# Designing a minibinder for an ACB domain-containing protein

Our target was an ACB domain-containing protein from Ustilaginaceae.

Target sequence: MRMDLLLSADYPAGSRFSSLPLPHTILHPYIHPDSKATSHIMSAEAKFNKAVSIVGSLPKDGPVQPTQDDQLKFYGYYKQATIGDVNTKKPGMFDLTGKYKWEAWNKNQGMSKEDAQKAYVEALLAILKKHEGEGDSSDYIQQIESA

Starting binder sequence: SEEEMWKAIIEALERILRDFYRRLMERARKRGEKGEEVAKKLLEEFLDFFKELVLTNEPSQAEEIKSKAEKKKEKLLEEIEKV

The two are predicted to dock like this:
């Protein structure tokens, strides 16, 4: 499994957070029971935070195994969603991991943070839907859609 | 762990790349502007090949990955000799 190559080393220097942010920074408003239909309409950020949590928690031996290409897409969208456009120098050619990560982020230049959040969510949903009925995939889809 | 395995593989690929770059540039210099132009293309091809190796293989295939990289390196070094 290649997930560890991209996810474990990829937080900016000096960060107090895990490799992927948890949704703890989102305060959900109080939702009255009579407005349940509107309570399921959540911001792109709420769905993004849920998706990030799911990616970070995927079982290593489960049916959902993002490819290395998928992991690079998640990384690129995550950086675009949290920081915005690439703001670092292109790594030297001998830093292969840094090069692949930088390129994955740079290809999203110009994408808004909200659109990057949506792209992250859509990329995860596409993978989960291929495995619907296997492991926890249907539950993960429901968690994202109701976030 | 798989992270440690990938780290070792990437470090090996970086060593192979450094050797390739040194030998490629030495040979390209002997062939003037045309050699340098071809060397740039061969370097890009080698870097794309490494990315394919990382994206399409498992870390349990470490020796196969390294062997394929070494073979590709020698093939591309032979190609610059023809310029």

All structures and outcomes here were computed by a structure prediction model, not measured, and real binding may differ.

## The start of helix 1

We began with p.Glu2Pro, and the prediction was that this binder should hold the target more avidly than the starting design. At the beginning of the binder's first helix, Glu2 had only grazed the target's Arg2 and Asp4, whereas proline settled against Arg2. Proline often suits a helix's first turn, and losing a negative charge near Asp4 may also have helped. This design became the baseline.

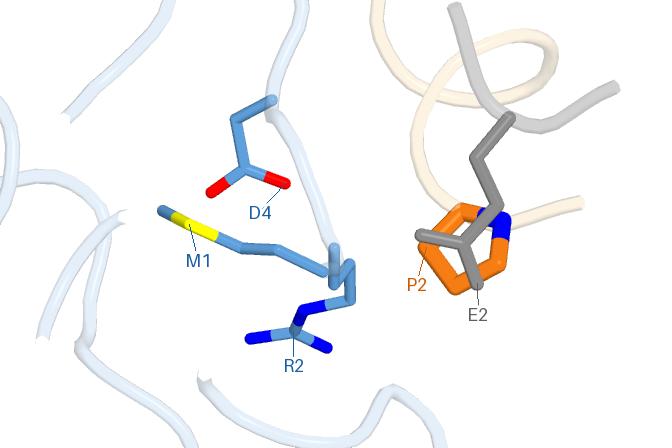
The p.Glu2Pro site beside target Met1, Arg2 and Asp4, with the old side chain in gray, the new one in orange and target residues in blue. Each close-up shows one of several predicted models, with close polar atoms joined by dashes; some don't hold up in repeat predictions, and the text doesn't count them.

## Across the two binding helices

Next came p.Arg18Leu with p.Leu55Tyr, and what they produced was much weaker predicted binding. The binder's Arg18, in helix 1, had rested on target Phe94, and its Leu55, in helix 2, on target Gln68. Afterward the model could not place the binder reliably, leaving no new contacts to read. Either mutation could have been responsible, and we kept neither.

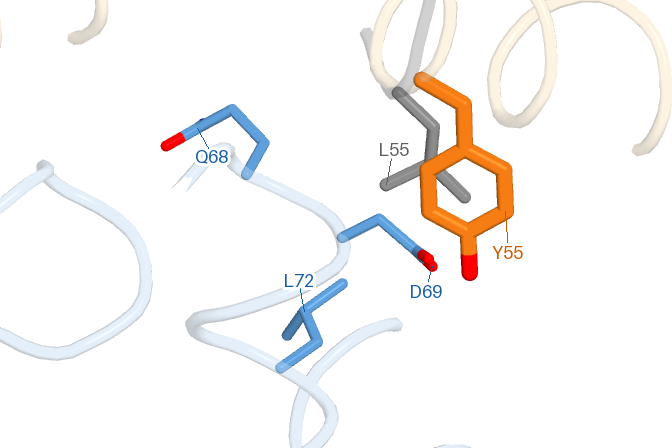
The p.Leu55Tyr mutation, overlaid on the baseline pose near target Gln68, Asp69 and Leu72.

The p.Arg18Asp and p.Leu47Phe variant showed sharply reduced binding in the model. Leu47, in binder helix 2, had lightly brushed target Met93, Leu96 and Lys99, and again no dependable pose emerged. A short aspartate may have been a poor partner for target Phe94, or phenylalanine too bulky at position 47, but this design could not separate the two. The baseline stood.

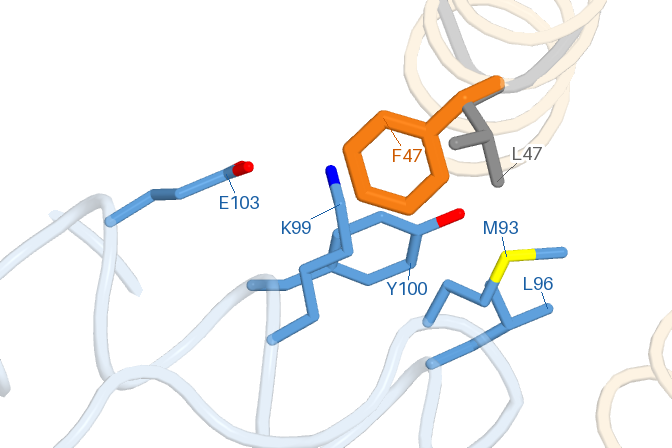
The p.Leu47Phe mutation, overlaid on the baseline pose near target Met93, Leu96, Lys99, Tyr100 and Glu103.

Carrying p.Lys7Ile, the design was predicted to be a weaker binder than the baseline. Lys7, in binder helix 1, had no lasting contact with the target, while isoleucine leaned on target Leu5. So we had a new hydrophobic contact and a poorer result, which the contacts did not explain. Lysine stayed.

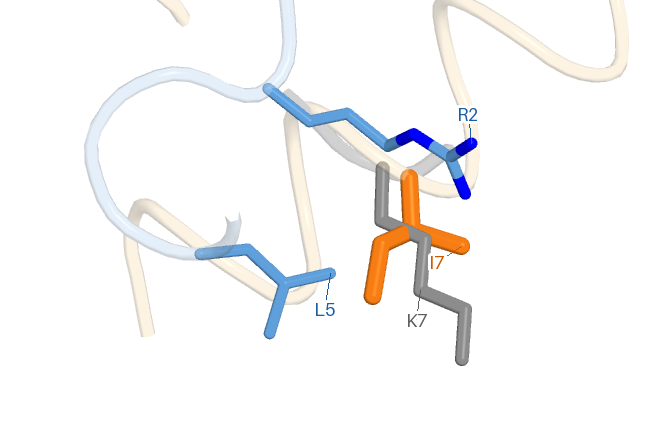
The p.Lys7Ile site with target Arg2 and Leu5.

With p.Arg18Gln swapped in, we ended up with a weaker predicted binder. Glutamine still lay against target Phe94, although the binder's neighboring Leu17 lost touch with target Met93. Arginine offers an aromatic ring a long side chain with a flat, positively charged tip, and perhaps glutamine could not match that. We retained Arg18.

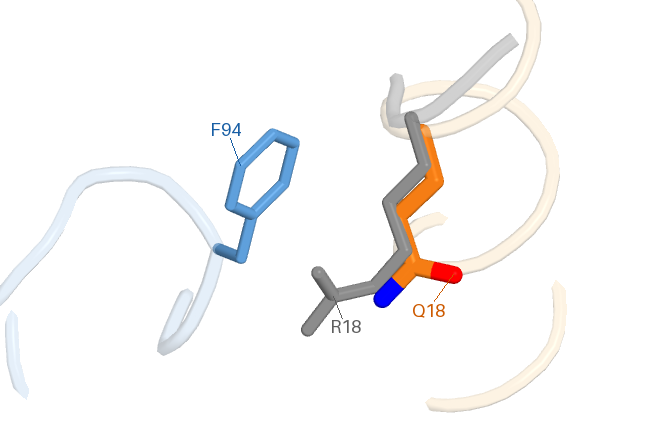
The p.Arg18Gln site with target Phe94.

## Along helix 2

The binder with p.Phe50Ile was expected to grip the target more avidly than the baseline. Both side chains, in helix 2, nestled against target Leu96, so the smaller aliphatic one may simply have fitted better. Notice that the contact between binder Leu17 and target Met93 disappeared here too, which suggested it was dispensable. Ile50 joined Pro2 in the baseline.

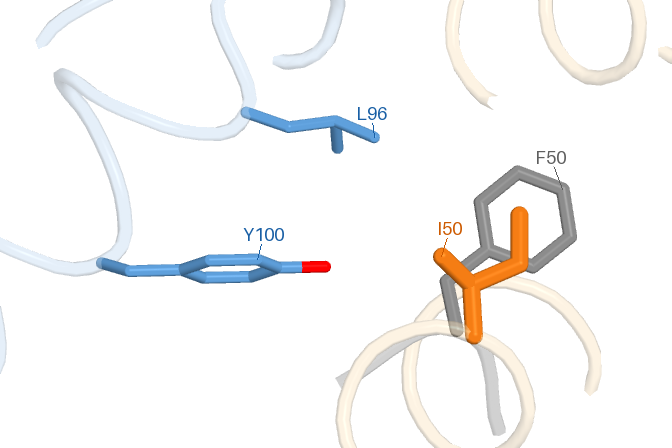
The p.Phe50Ile site with target Leu96 and Tyr100.

What p.Lys40Glu produced was essentially unaltered predicted binding. Neither lysine nor glutamate at this helix 2 position made a consistent contact with the target, which was probably why a full charge reversal mattered so little. We left the baseline alone.

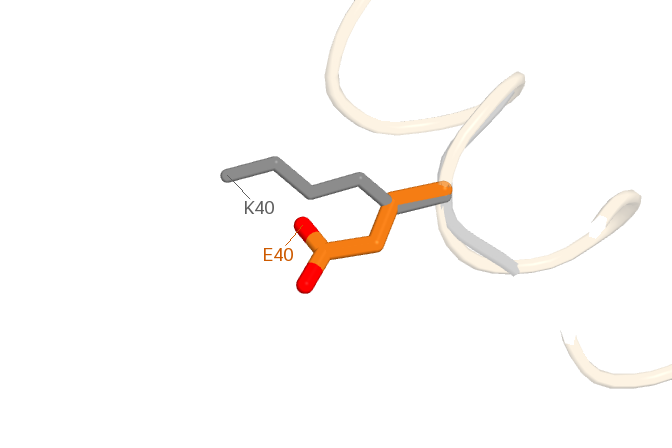
The p.Lys40Glu site, with no target residue near enough to draw.

The p.Leu43Glu variant showed greatly reduced binding in the prediction. Just one turn farther along the binder's helix, Leu43 had sat against target Met93, and with glutamate there the model found no trustworthy arrangement of the complex. The likely reason was that a charged group, which is costly to strip of water, had replaced the partner of a greasy methionine. Leucine remained.

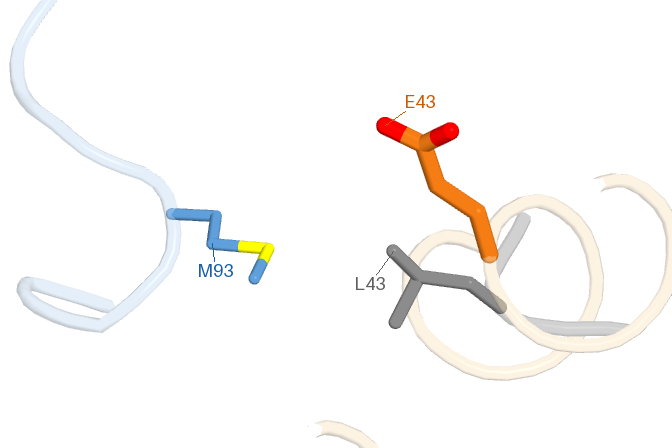
The p.Leu43Glu mutation, overlaid on the baseline pose beside target Met93.

## Facing the target's Phe94 and Leu96

Carrying p.Glu14Gln and p.Leu17Met in helix 1, the design was predicted to be a far weaker binder than the baseline. The binder's Glu14 had lain against target Phe94 and Leu96 and hydrogen-bonded to the Leu96 backbone, despite sitting near the like-charged target Asp95. Glutamine preserved those contacts without the charge clash. Met17 kept leucine's contact with Phe94 and reached Leu96 as well.

Why, then, the large drop? The contacts did not tell us. A charged carboxylate may have accepted the backbone hydrogen bond better than an amide, or flexible methionine may have fitted less well than leucine. Both mutations were discarded.

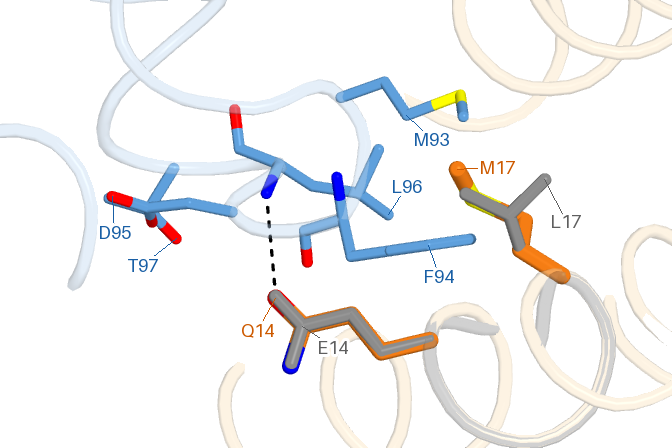
The p.Glu14Gln and p.Leu17Met sites with target Met93, Phe94, Asp95, Leu96 and Thr97.

With p.Ile50Val swapped in, the binder ended up performing much like the baseline in the model. Where isoleucine had pressed on target Leu96, valine only skimmed Leu96 and Tyr100. Apparently this position could spare a carbon while it stayed branched and hydrophobic. With nothing gained, we kept isoleucine.

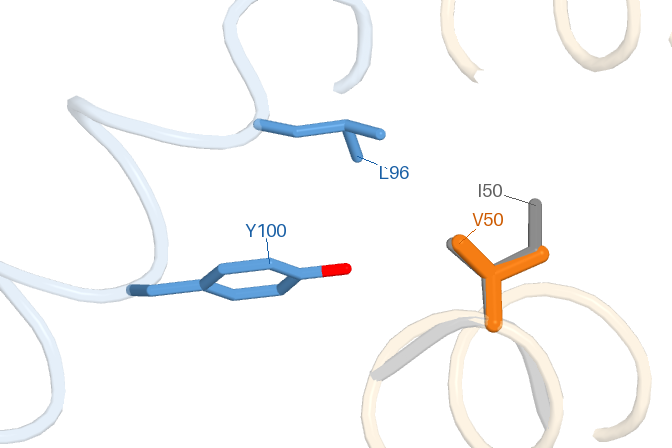
The p.Ile50Val site with target Leu96 and Tyr100.

## The edges of the interface

The binder with p.Glu3Ala and p.Lys68Leu was expected to bind about as avidly as the baseline. Glu3, in binder helix 1, had formed a salt bridge with target Lys60, while alanine merely brushed target Asp4. Binder position 68, in helix 3, had no persistent target contact with either side chain. Unless the mutations offset each other, that salt bridge contributed little. Neither was adopted.

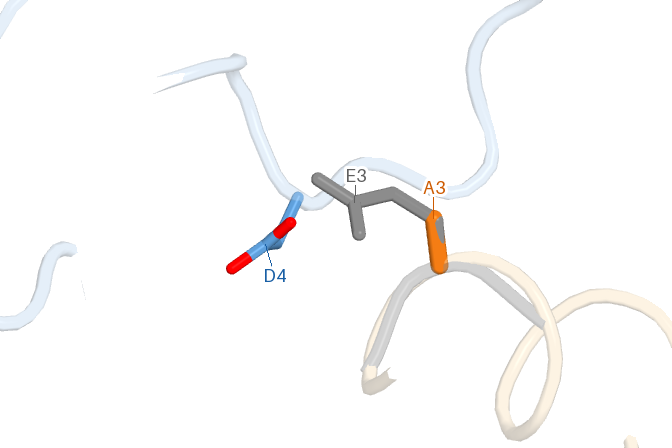
The p.Glu3Ala site with target Asp4.

## Between the target's Met93 and Tyr100

What p.Val54Ser produced was weaker predicted binding. Val54, in binder helix 2, had packed against target Gln68 and Tyr100. Serine gave up Gln68, but stayed against Tyr100 and hydrogen-bonded to it. Elsewhere, binder Trp6 picked up target Met1, and binder Asn57 touched target Thr67 and hydrogen-bonded to the Gln68 backbone. These additions apparently could not replace valine's nonpolar bulk, so Val54 stayed.

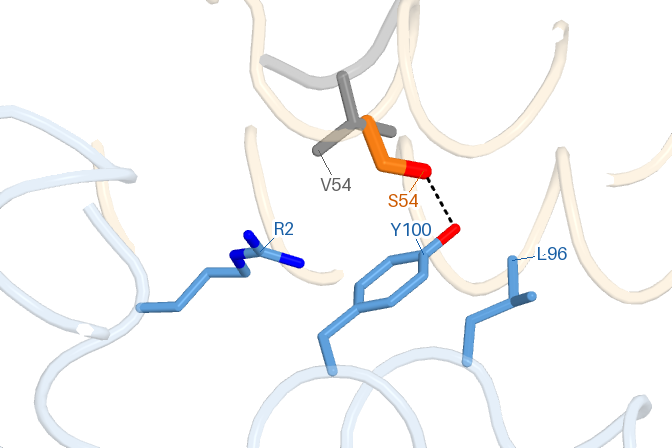
The p.Val54Ser site with target Arg2, Leu96 and Tyr100.

The p.Leu47Gln and p.Pro59Ala variant showed improved binding in the model. In this baseline, binder Leu47 rested on target Met93. Glutamine held that contact and added a hydrogen bond to target Lys99, plausibly because it combines a short nonpolar stem with a polar tip. Position 59, in a binder loop, made no regular target contact before or after. Gln47 offered the more visible explanation, but the loop might have contributed, and neither mutation was tried alone. Both entered the baseline.

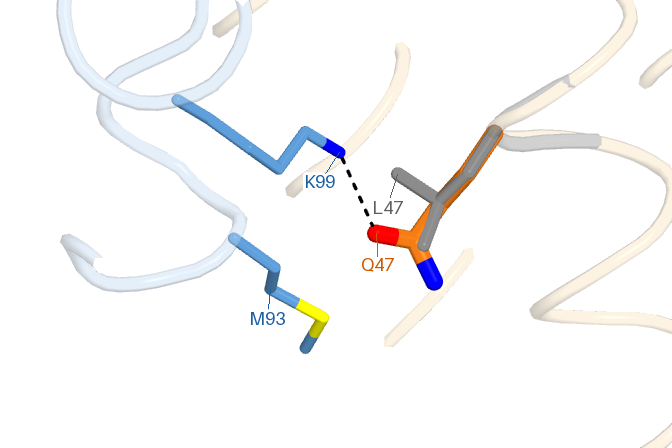
The p.Leu47Gln site with target Met93 and Lys99.

Carrying p.Leu43Lys, the design was a weaker predicted binder than that new baseline. Lysine still lay on target Met93, and binder Leu17 regained its own contact with that methionine. Lysine's long hydrocarbon stem may have partly imitated leucine, which could explain why it cost less than glutamate had. Still, both charges had fared worse than leucine, which we kept.

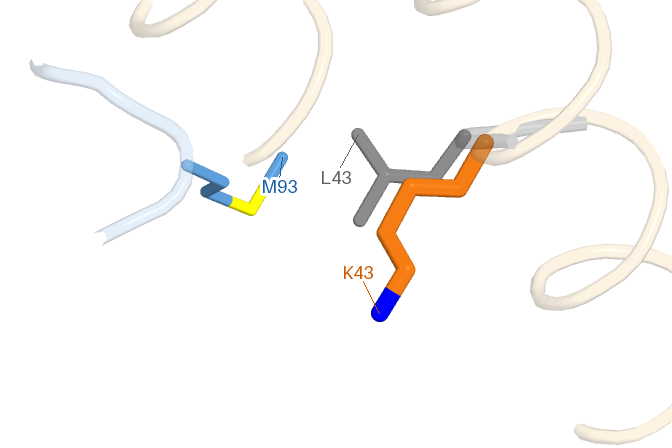
The p.Leu43Lys site with target Met93.

With p.Lys51Ser and p.Leu55Phe swapped into helix 2, we ended up with a much weaker predicted binder. The binder's Lys51 had packed on target Tyr100, hydrogen-bonded to it through its own backbone, and formed a salt bridge with target Glu103. Serine still touched and hydrogen-bonded to Tyr100, but the salt bridge was gone. Binder Leu55 had by now been resting on target Asp69, whereas phenylalanine met Gln68, Leu72 and Tyr100.

The binder also shifted on the target. Its Trp6 gained a contact with Arg2, while Gln47 lost its hydrogen bond to Lys99 and Val54 parted from Gln68. The missing charge, the larger ring or both could have been at fault, and we took neither mutation forward.

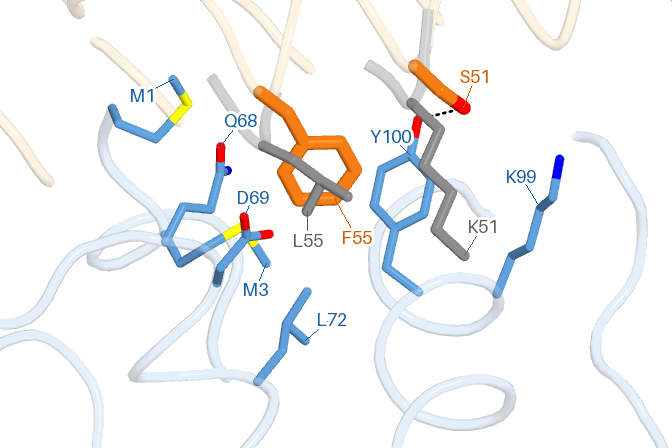
The p.Leu55Phe and p.Lys51Ser sites with target residues including Gln68, Asp69, Leu72, Lys99 and Tyr100.

## Around the target's Leu96

The binder with p.Leu13Gln was expected to bind less avidly than the baseline. At this helix 1 position, both leucine and glutamine scarcely reached target Leu96, and the changes appeared on the binder's other helix. There, Leu55 gained target Gln68, but Gln47 lost Met93 and Lys99, and Val54 lost Gln68. Leu13 may therefore have helped hold the two helices in position, and it was retained.

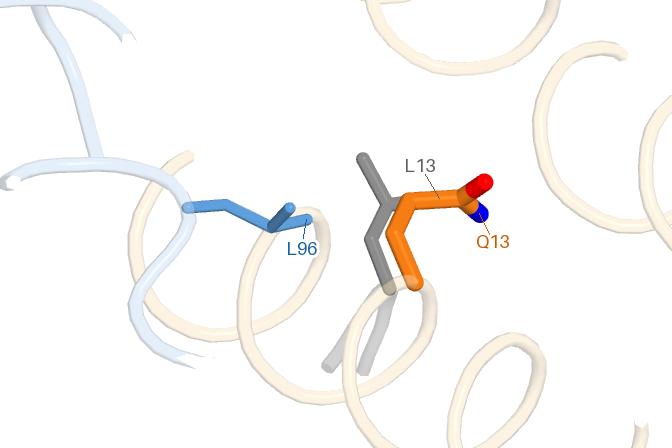
The p.Leu13Gln site with target Leu96.

What p.Ile50Gly and p.Val54Ala produced together was far weaker predicted binding. In this baseline, binder Ile50 had lightly touched target Leu96 and Tyr100, and Val54 had sat against Gln68 and Tyr100. With both trimmed, the model could no longer settle on a pose. The pair removed hydrophobic bulk from adjacent turns, and glycine may also have loosened the helix, though we could not apportion the loss. The baseline was unchanged.

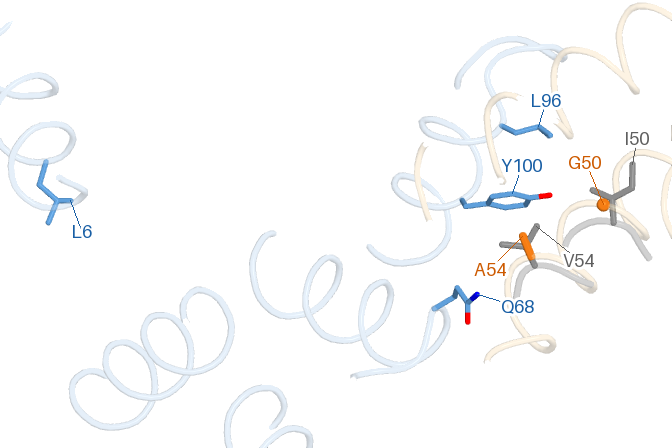
The p.Val54Ala and p.Ile50Gly sites with target Leu6, Gln68, Leu96 and Tyr100.

## What this target wants from a binder

The best design carried p.Glu2Pro, p.Leu47Gln, p.Phe50Ile and p.Pro59Ala. It was predicted to bind far better than the starting design, with a confidently modelled interface.

Final binder sequence: SPEEMWKAIIEALERILRDFYRRLMERARKRGEKGEEVAKKLLEEFQDFIKELVLTNEASQAEEIKSKAEKKKEKLLEEIEKV

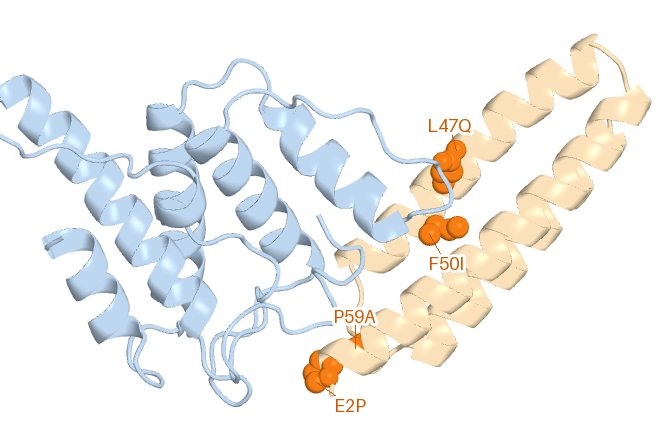
The final complex, with the target in pale blue, the binder in pale orange and side chains that differ from the start as orange spheres.

The predictions favored a binder that covered the target's Met93, Phe94 and Leu96 while also holding Tyr100. In binder helix 1, that meant Glu14 hydrogen-bonding to the Leu96 backbone, Leu17 and the long, charged Arg18 against Phe94, and the never-mutated Tyr21 against Met93 and Phe94. Behind these, hydrophobic Leu13 seemed to provide support, and proline was preferred at position 2.

In binder helix 2, the predictions favored nonpolar Leu43 on target Met93, a branched aliphatic residue at position 50, and Val54 against target Gln68 and Tyr100. The best design also had Gln47 reaching target Lys99, Lys51 pairing with target Glu103, and Leu55 on target Asp69, although those positions were only ever changed alongside others.

The predictions argued against a charge at binder position 43, glutamine at 13 or 18, serine at 54, isoleucine at 7, and stripping back 50 and 54 together. They also disfavored the paired change at 14 and 17, and every pair that put an aromatic ring at 47 or 55. Extra contacts alone were a poor guide, since several designs gained them and still lost predicted affinity.